# Shaping a minibinder against an Lrp/AsnC family regulator

A binder at this site must cover exposed aromatic and aliphatic side chains on β-strands while accommodating the charged residues and backbone polar groups around them. The target is an Lrp/AsnC family transcriptional regulator from Candidatus Bathyarchaeota, possibly a single domain of it. All structures and outcomes here are computed predictions, not measurements.

Target sequence: MNRSLVYLENIFANQPAIITATPSQGFLKPKRSAFVFITADSESSQDALEDLRKMSEVQEVYLAHGAYDIVAKVSGESLEHLRDDVLRKIRSLSGIKSTLTLTVI

Starting 70-residue binder: SLSKEERIRRVFEKAKRLIKKFLKPGDEESFSKEAVEKILKDLVKEAKENGLKVFIDADDEELQKLLEEL

This is the structural model for those sequences.
């Protein structure tokens, strides 16, 4: 269990090969949320905070003290979206050194 | 009786309360690795009681070792 169980479980064959016009599958899915604990270069923490606040997926952001510099609450359409898109965006921000992501399934 | 979405929301609200305890500066009360470990243990317990699982993704080797205990 060194890797997240969800990383392996968020596969998903639920995308149809043919996209239909029915809207029921897409927007009826419950959103997924996660807390992301972030370390950043000390010179970059404020810039990273501002960049996080610009992301529509970031619902709340807090300055932290100690082993982590920022805690963000994020949301997305699915665990896959959080992992493959939201977390990648966060990790690409200037000055981000590491992330720890926590969610519930 | 409670929906899965409602149970998830309750666990997240508890997570928020636990995390907020450590957002203020302080020598012994700051976000140490030990404080994170306690938060994770409390949330795993709460999630389990609600029929849920906690997903954790970490890119820190020390945190990977901590997660092995959970």
């Amino acid at each position: 269990m060194n890797r997240s169980l969800v990383y392996l479980e968020n596969i998903f064959a639920n995308q149809p090969a043919i996209i239909t016009a029915t809207p029921s599958q897409g927007f009826l899915k419950p959103k997924r949320s996660a807390f992301v604990f972030i370390t950043a270069d000390s010179e970059s923490s404020q810039d990273a905070l501002e960049d996080l606040r610009k992301m529509s997926e970031v619902q709340e952001v807090y300055l932290a003290h100690g082993a982590y510099d920022i805690v963000a609450k994020v949301s997305g359409e699915s665990l896959e979206h959080l992992r493959d898109d939201v977390l990648r965006k966060i990790r690409s921000l200037s000055g981000i050194k590491s992330t720890l992501t926590l969610t519930v399934i | 009786s409670l929906s899965k979405e409602e149970r998830i929301r309750r666990v997240f609200e508890k997570a928020k309360r636990l995390i907020k305890k450590f957002l203020k500066p302080g020598d012994e009360e700051s976000f140490s690795k030990e404080a994170v470990e306690k938060i994770l243990k409390d949330l795993v317990k709460e999630a389990k009681e609600n029929g849920l699982k906690v997903f954790i993704d970490a890119d820190d080797e020390e945190l990977q070792k901590l997660l092995e205990e959970l």

The binder initially rests its first two helices on target F35, F37, Y68 and V71, and pairs its strand with the target's C-terminal strand. Each mutant is made from, and compared with, the working design, the best so far. Residues belong to the binder unless assigned to the target.

## 1. I56P

I56P is predicted to be deleterious. Strand residue I56 packs against target L102, whereas the mutant has no reliable placement. Proline lacks an amide hydrogen and restricts the backbone, so it probably distorts the strand.

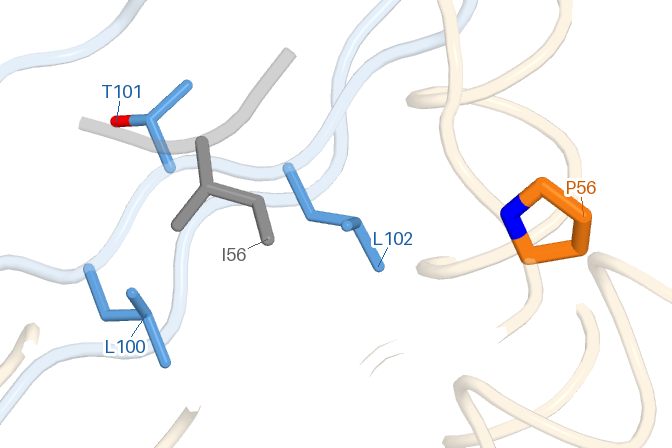
I56P overlaid on the earlier pose near target L100, T101 and L102, with the old side chain gray, the new one orange and the target blue. Only one of the repeated predictions is pictured each time, with dashes for its possible hydrogen bonds; the text follows the consensus of the predictions, so the two can differ.

## 2. K4A and L52E

For K4A with L52E, the predicted effect is negative, and the binding mode becomes uncertain. K4 in helix 1 only grazes target I105, while loop residue L52 packs on target V104 and I105. A carboxylate may suit that nonpolar patch poorly, but its effect is not isolated.

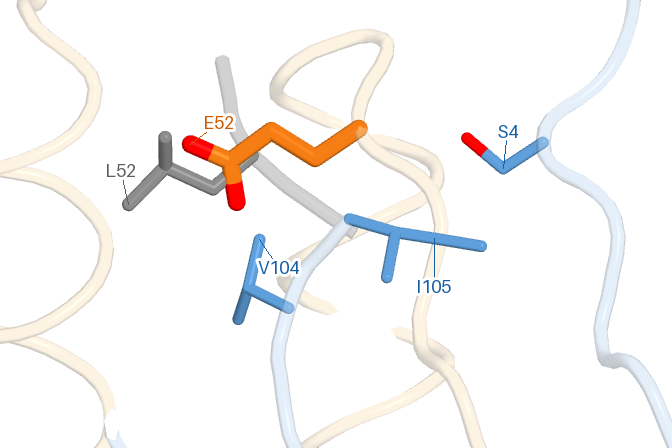
L52E near target S4, V104 and I105.

## 3. K33R

K33R is predicted to be neutral. Both side chains are positive, and both merely brush target A67 from helix 2. K33 stays.

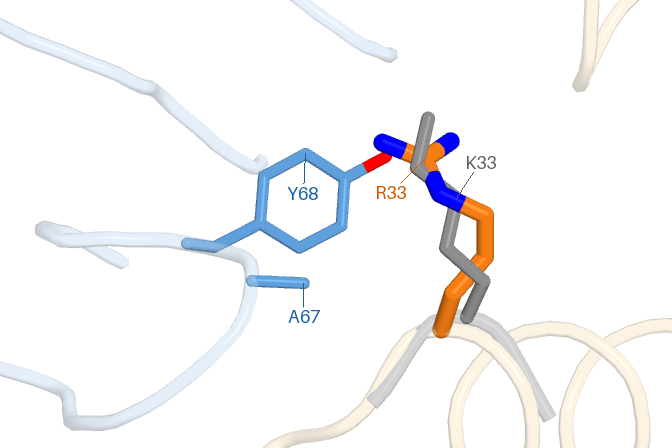
K33R near target A67 and Y68.

## 4. F12Y and A15K

Together, F12Y and A15K are predicted to destabilize the complex. In helix 1, F12 contacts target S33, A34, F35 and V104, and A15 also meets target F35. The mutant cannot be placed with confidence, perhaps because the added hydroxyl, the long charged lysine or both disturb this packing.

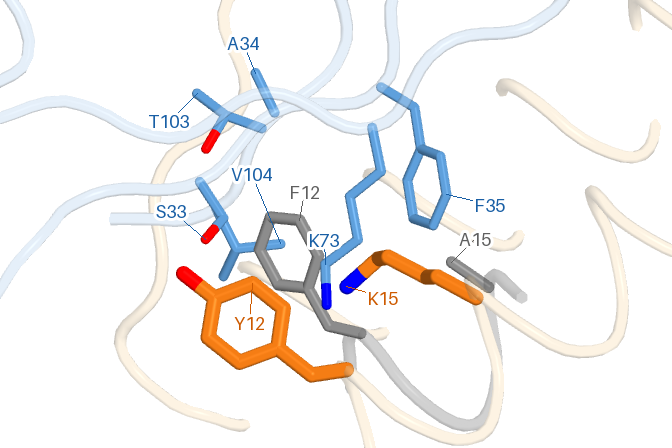
F12Y and A15K overlaid on the earlier pose near target S33, F35 and V104.

## 5. F12I and L52E

The F12I/L52E mutant is inferior by the score and has no well-defined pose. It removes the ring lying on target F35 and again puts charge beside target V104 and I105. Either change could be responsible.

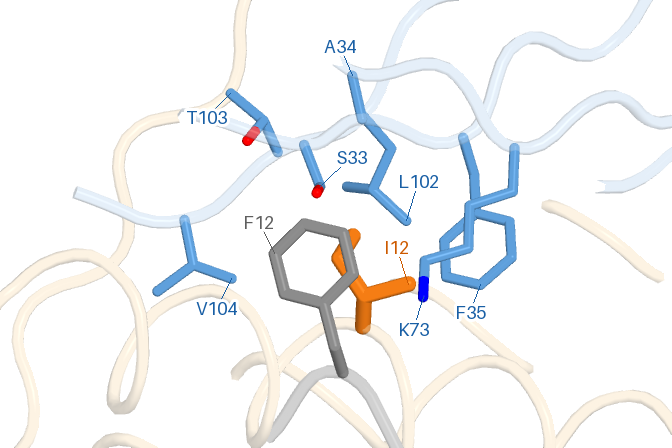
F12I overlaid on the earlier pose near target S33, F35 and V104.

## 6. K53F

The predicted effect of K53F is negligible, so K53 is retained. This loop position keeps its backbone hydrogen bond to target I105, and the ring adds packing on target R3 and Y7. V36 gains contact with target F37, but E5 and V54 lose target P30 and L102, respectively, which may cancel the gains.

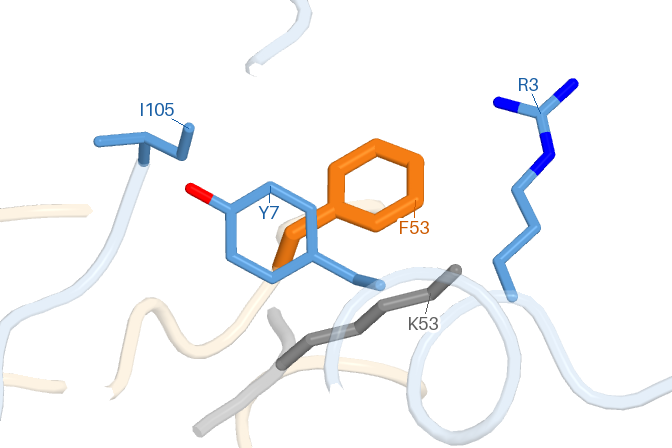
K53F near target R3, Y7 and I105.

## 7. I19V and V36R

I19V with V36R is predicted to stabilize the complex greatly, and this mutant becomes the working design. The pose shifts. In helix 1, the smaller V19 keeps target F37 and V71, leaves F35, and reaches the target loop, packing on G66 and Y68 and forming a backbone hydrogen bond with A67. In helix 2, R36 preserves valine's packing on target Y68 and adds a hydrogen bond to the target A67 backbone.

Elsewhere, I8 settles on target S33 and F35 and K4 bonds to the target I105 backbone, while V11 and F12 give up some contacts. Better anchoring on the loop plausibly explains the gain, though neither mutation can be credited alone.

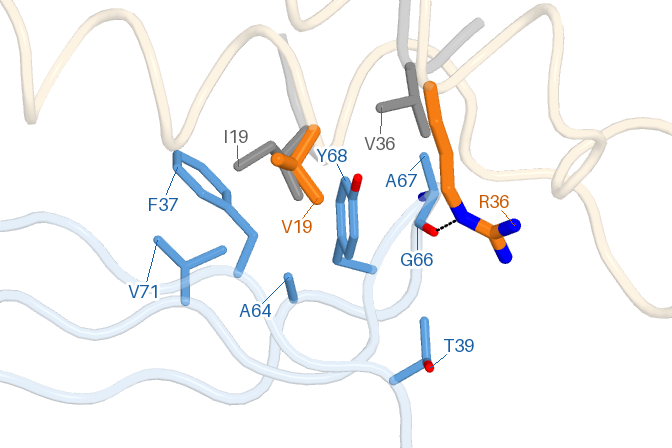
I19V and V36R near target F37, A67, Y68 and V71, with the old binder overlaid on the new pose.

## 8. F22Y and L43M

Combining F22Y and L43M is predicted to be strongly deleterious. Loop residue F22 scarcely reaches target A67, while L43 in helix 2 packs on target F37. The mutant's position is unresolved, and these contacts do not readily explain so large a loss from such conservative changes.

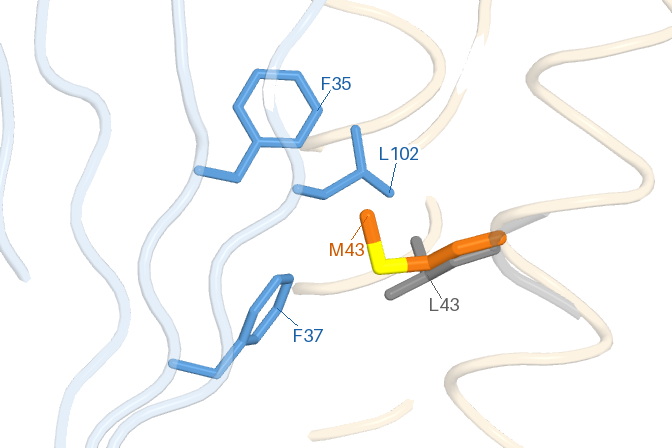
L43M overlaid on the earlier pose near target F35, F37 and L102.

## 9. V54L

V54L is predicted to destabilize the complex severely, leaving no dependable pose. V54 packs from the strand against target L102 and V104. Leucine is longer and lacks valine's strand-favoring β-branch, so shape appears to matter beyond hydrophobicity.

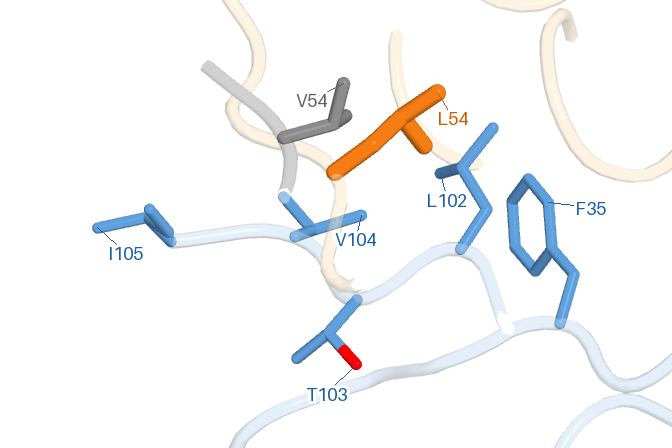
V54L overlaid on the earlier pose near target F35, L102 and V104.

## 10. R36N and E68R

With R36N and E68R, the predicted effect is strongly negative, and the docking is uncertain. Asparagine is probably too short to both cover target Y68 and reach the target A67 backbone as arginine does. E68 in helix 3 has no persistent target contact, although its charge reversal could also contribute.

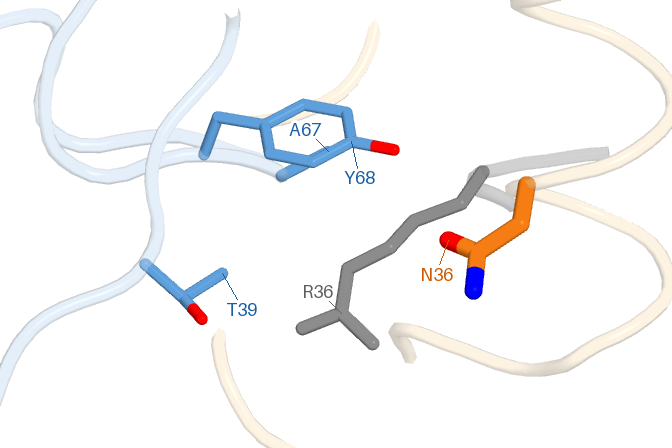
R36N overlaid on the earlier pose near target T39, A67 and Y68.

## 11. D57E

D57E is predicted to be neutral and is not adopted. The strand's backbone hydrogen bond to target T101 survives. The longer acid reaches target L5, while L40 loses contact with target L100.

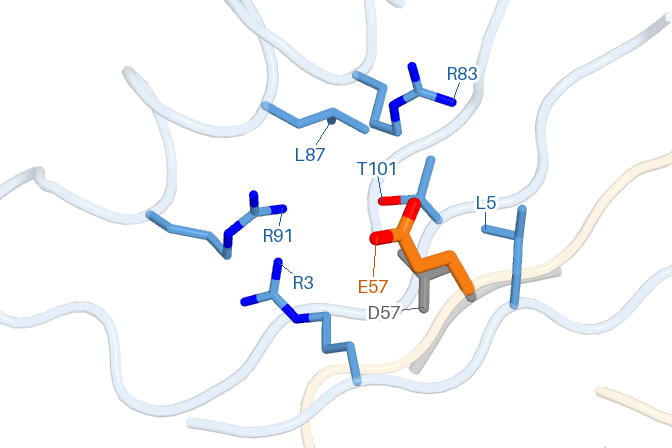
D57E near target L5, R91 and T101.

## 12. F55L

F55L is superior by the score and is carried forward. Leucine keeps the strand's backbone hydrogen bond to target T103 and its packing on target I105. The gains lie in helix 2, where R36, I39 and L43 add packing on target A67, Y68 and L102, respectively. The smaller side chain may let the binder seat more closely.

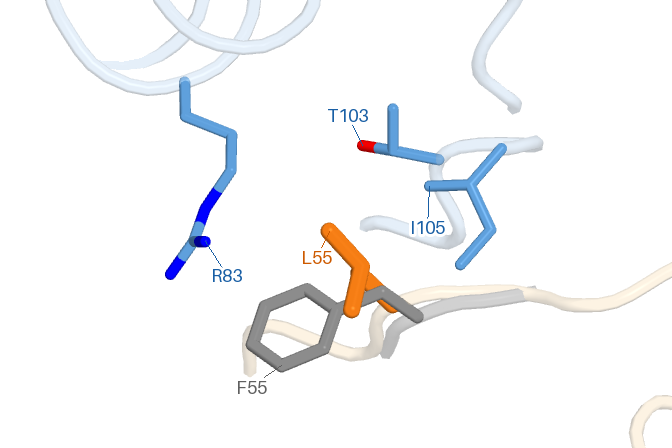
F55L near target R83, T103 and I105.

## 13. K53A and D57E

K53A plus D57E has essentially no predicted effect, so the working design stands. A53 loses packing on target I105 but keeps the backbone bond. E57 stays paired with target T101, leaves target L87 and switches its salt bridge from target R91 to R83. D59 also loses its bridge to target R91, and L52 its contact with target V104. Preserved backbone pairing may explain the tolerance.

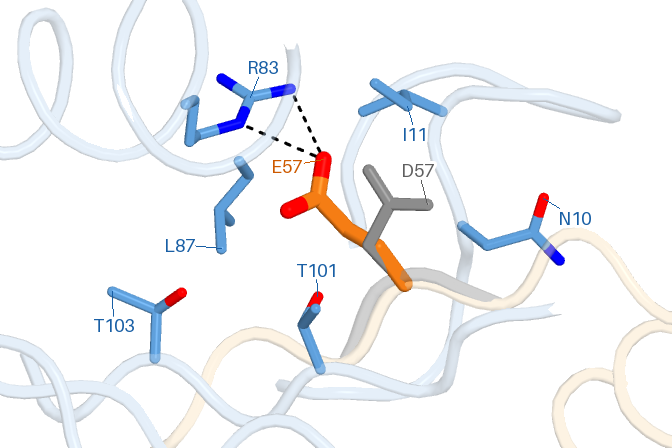
D57E near target R83, L87 and T101, with the old binder overlaid on the new pose.

## 14. L23G and S32Y

L23G with S32Y is predicted to be beneficial, and both enter the working design. Loop position 23 only skims the target before and after. In helix 2, S32 has no lasting target contact, whereas Y32 packs on target G66 and A67, whose small size leaves room for a ring. K16 gains a hydrogen bond to target Y62, and P25 meets target H65. Fuller coverage of the target loop is a likely cause, with each mutation's share unknown.

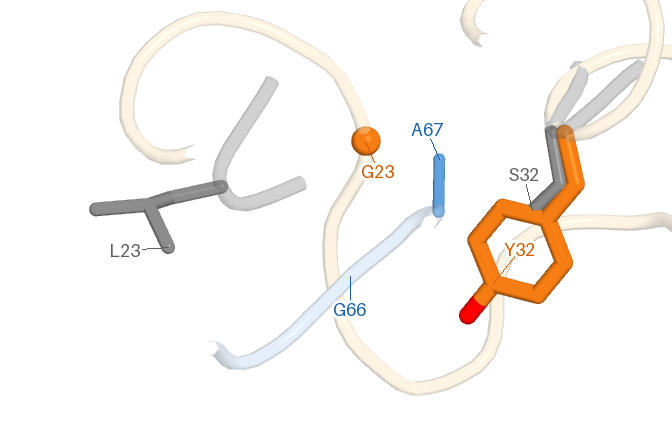
L23G and S32Y near target G66 and A67, with the old binder overlaid on the new pose.

## 15. K4L and D59Y

The K4L/D59Y mutant is far inferior by the score. L4 escapes lysine's proximity to positive target R32 but loses the hydrogen bond to the target I105 backbone. In the loop after the strand, Y59 packs on target M1, R3 and R91 and keeps backbone pairing with target T99. However, it replaces the salt bridge to target R91 with a hydrogen bond, and loses aspartate's side-chain bond to target T99 and packing on target S98.

R9 and K16 also lose their links to target E60 and Y62. The new contacts seem unable to offset these polar losses.

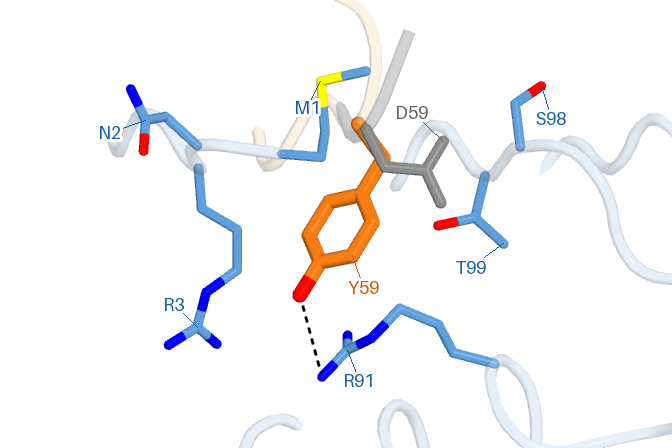
D59Y near target M1, R3, R91 and T99.

## 16. F12W and R36D

F12W and R36D together are predicted to be highly deleterious. W12 retains phenylalanine's packing on target F35, E60, Y62, V71, A72 and K73, and adds a hydrogen bond to target E60. D36 hydrogen-bonds to target Y68 but loses arginine's packing and its bond to the target A67 backbone. P25 and Y32 also lose target H65 and G66. A weaker hold on this loop is the likelier cause, though tryptophan's bulk may contribute.

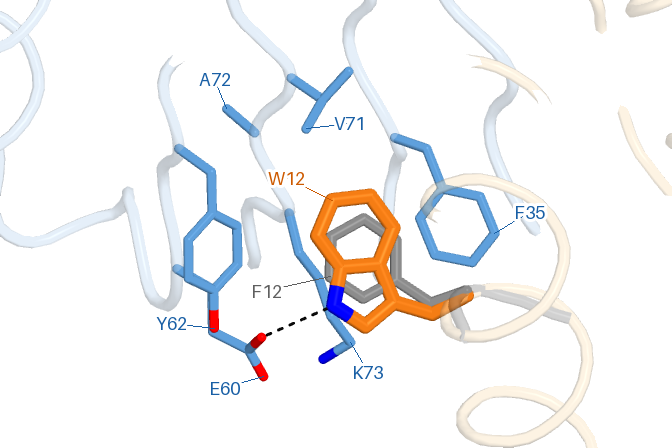
F12W near target F35, E60, Y62 and K73.

## The final design

The best design is mutant 14, carrying I19V, L23G, S32Y, V36R and F55L. It is far superior to the start by the score, and its interface is predicted with confidence.

Final sequence: SLSKEERIRRVFEKAKRLVKKFGKPGDEESFYKEAREKILKDLVKEAKENGLKVLIDADDEELQKLLEEL

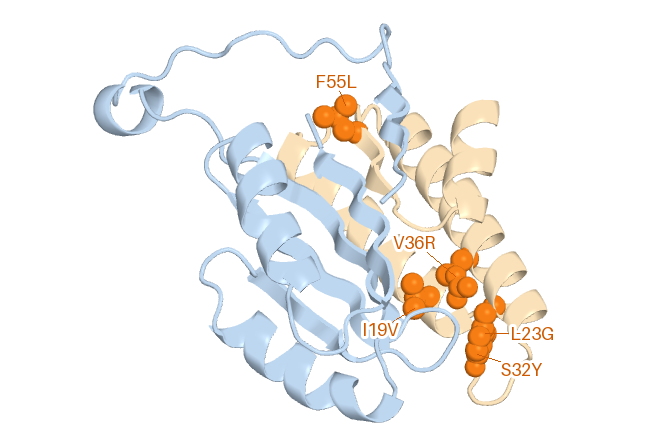
The final complex, with the target pale blue, the binder pale orange and the changed side chains as orange spheres.

## What the target wants from a binder

The predictions favor a binder whose backbone pairs with target I105, T103, T101 and T99 through positions 53, 55, 57 and 59. Along this stretch they favor β-branched V54 and I56, leucine over phenylalanine at 55, and acids at 57 and 59 near target R91. Positions 53 and 57 tolerate the substitutions tried.

Over target F35, F37 and V71, the favored surface is nonpolar, built from I8, F12, A15, V19 and L43. At the target loop from H65 to Y68, the predictions favor a long hydrogen-bond donor at 36 and an aromatic ring at 32, accompanied by G23.

The clearest changes to avoid are proline at 56 and leucine at 54. Replacing F12 or K4, shortening R36, putting charge at 15 or 52, removing the acid at 59, and combining F22Y with L43M also appear unfavorable, although that evidence comes only from paired mutations.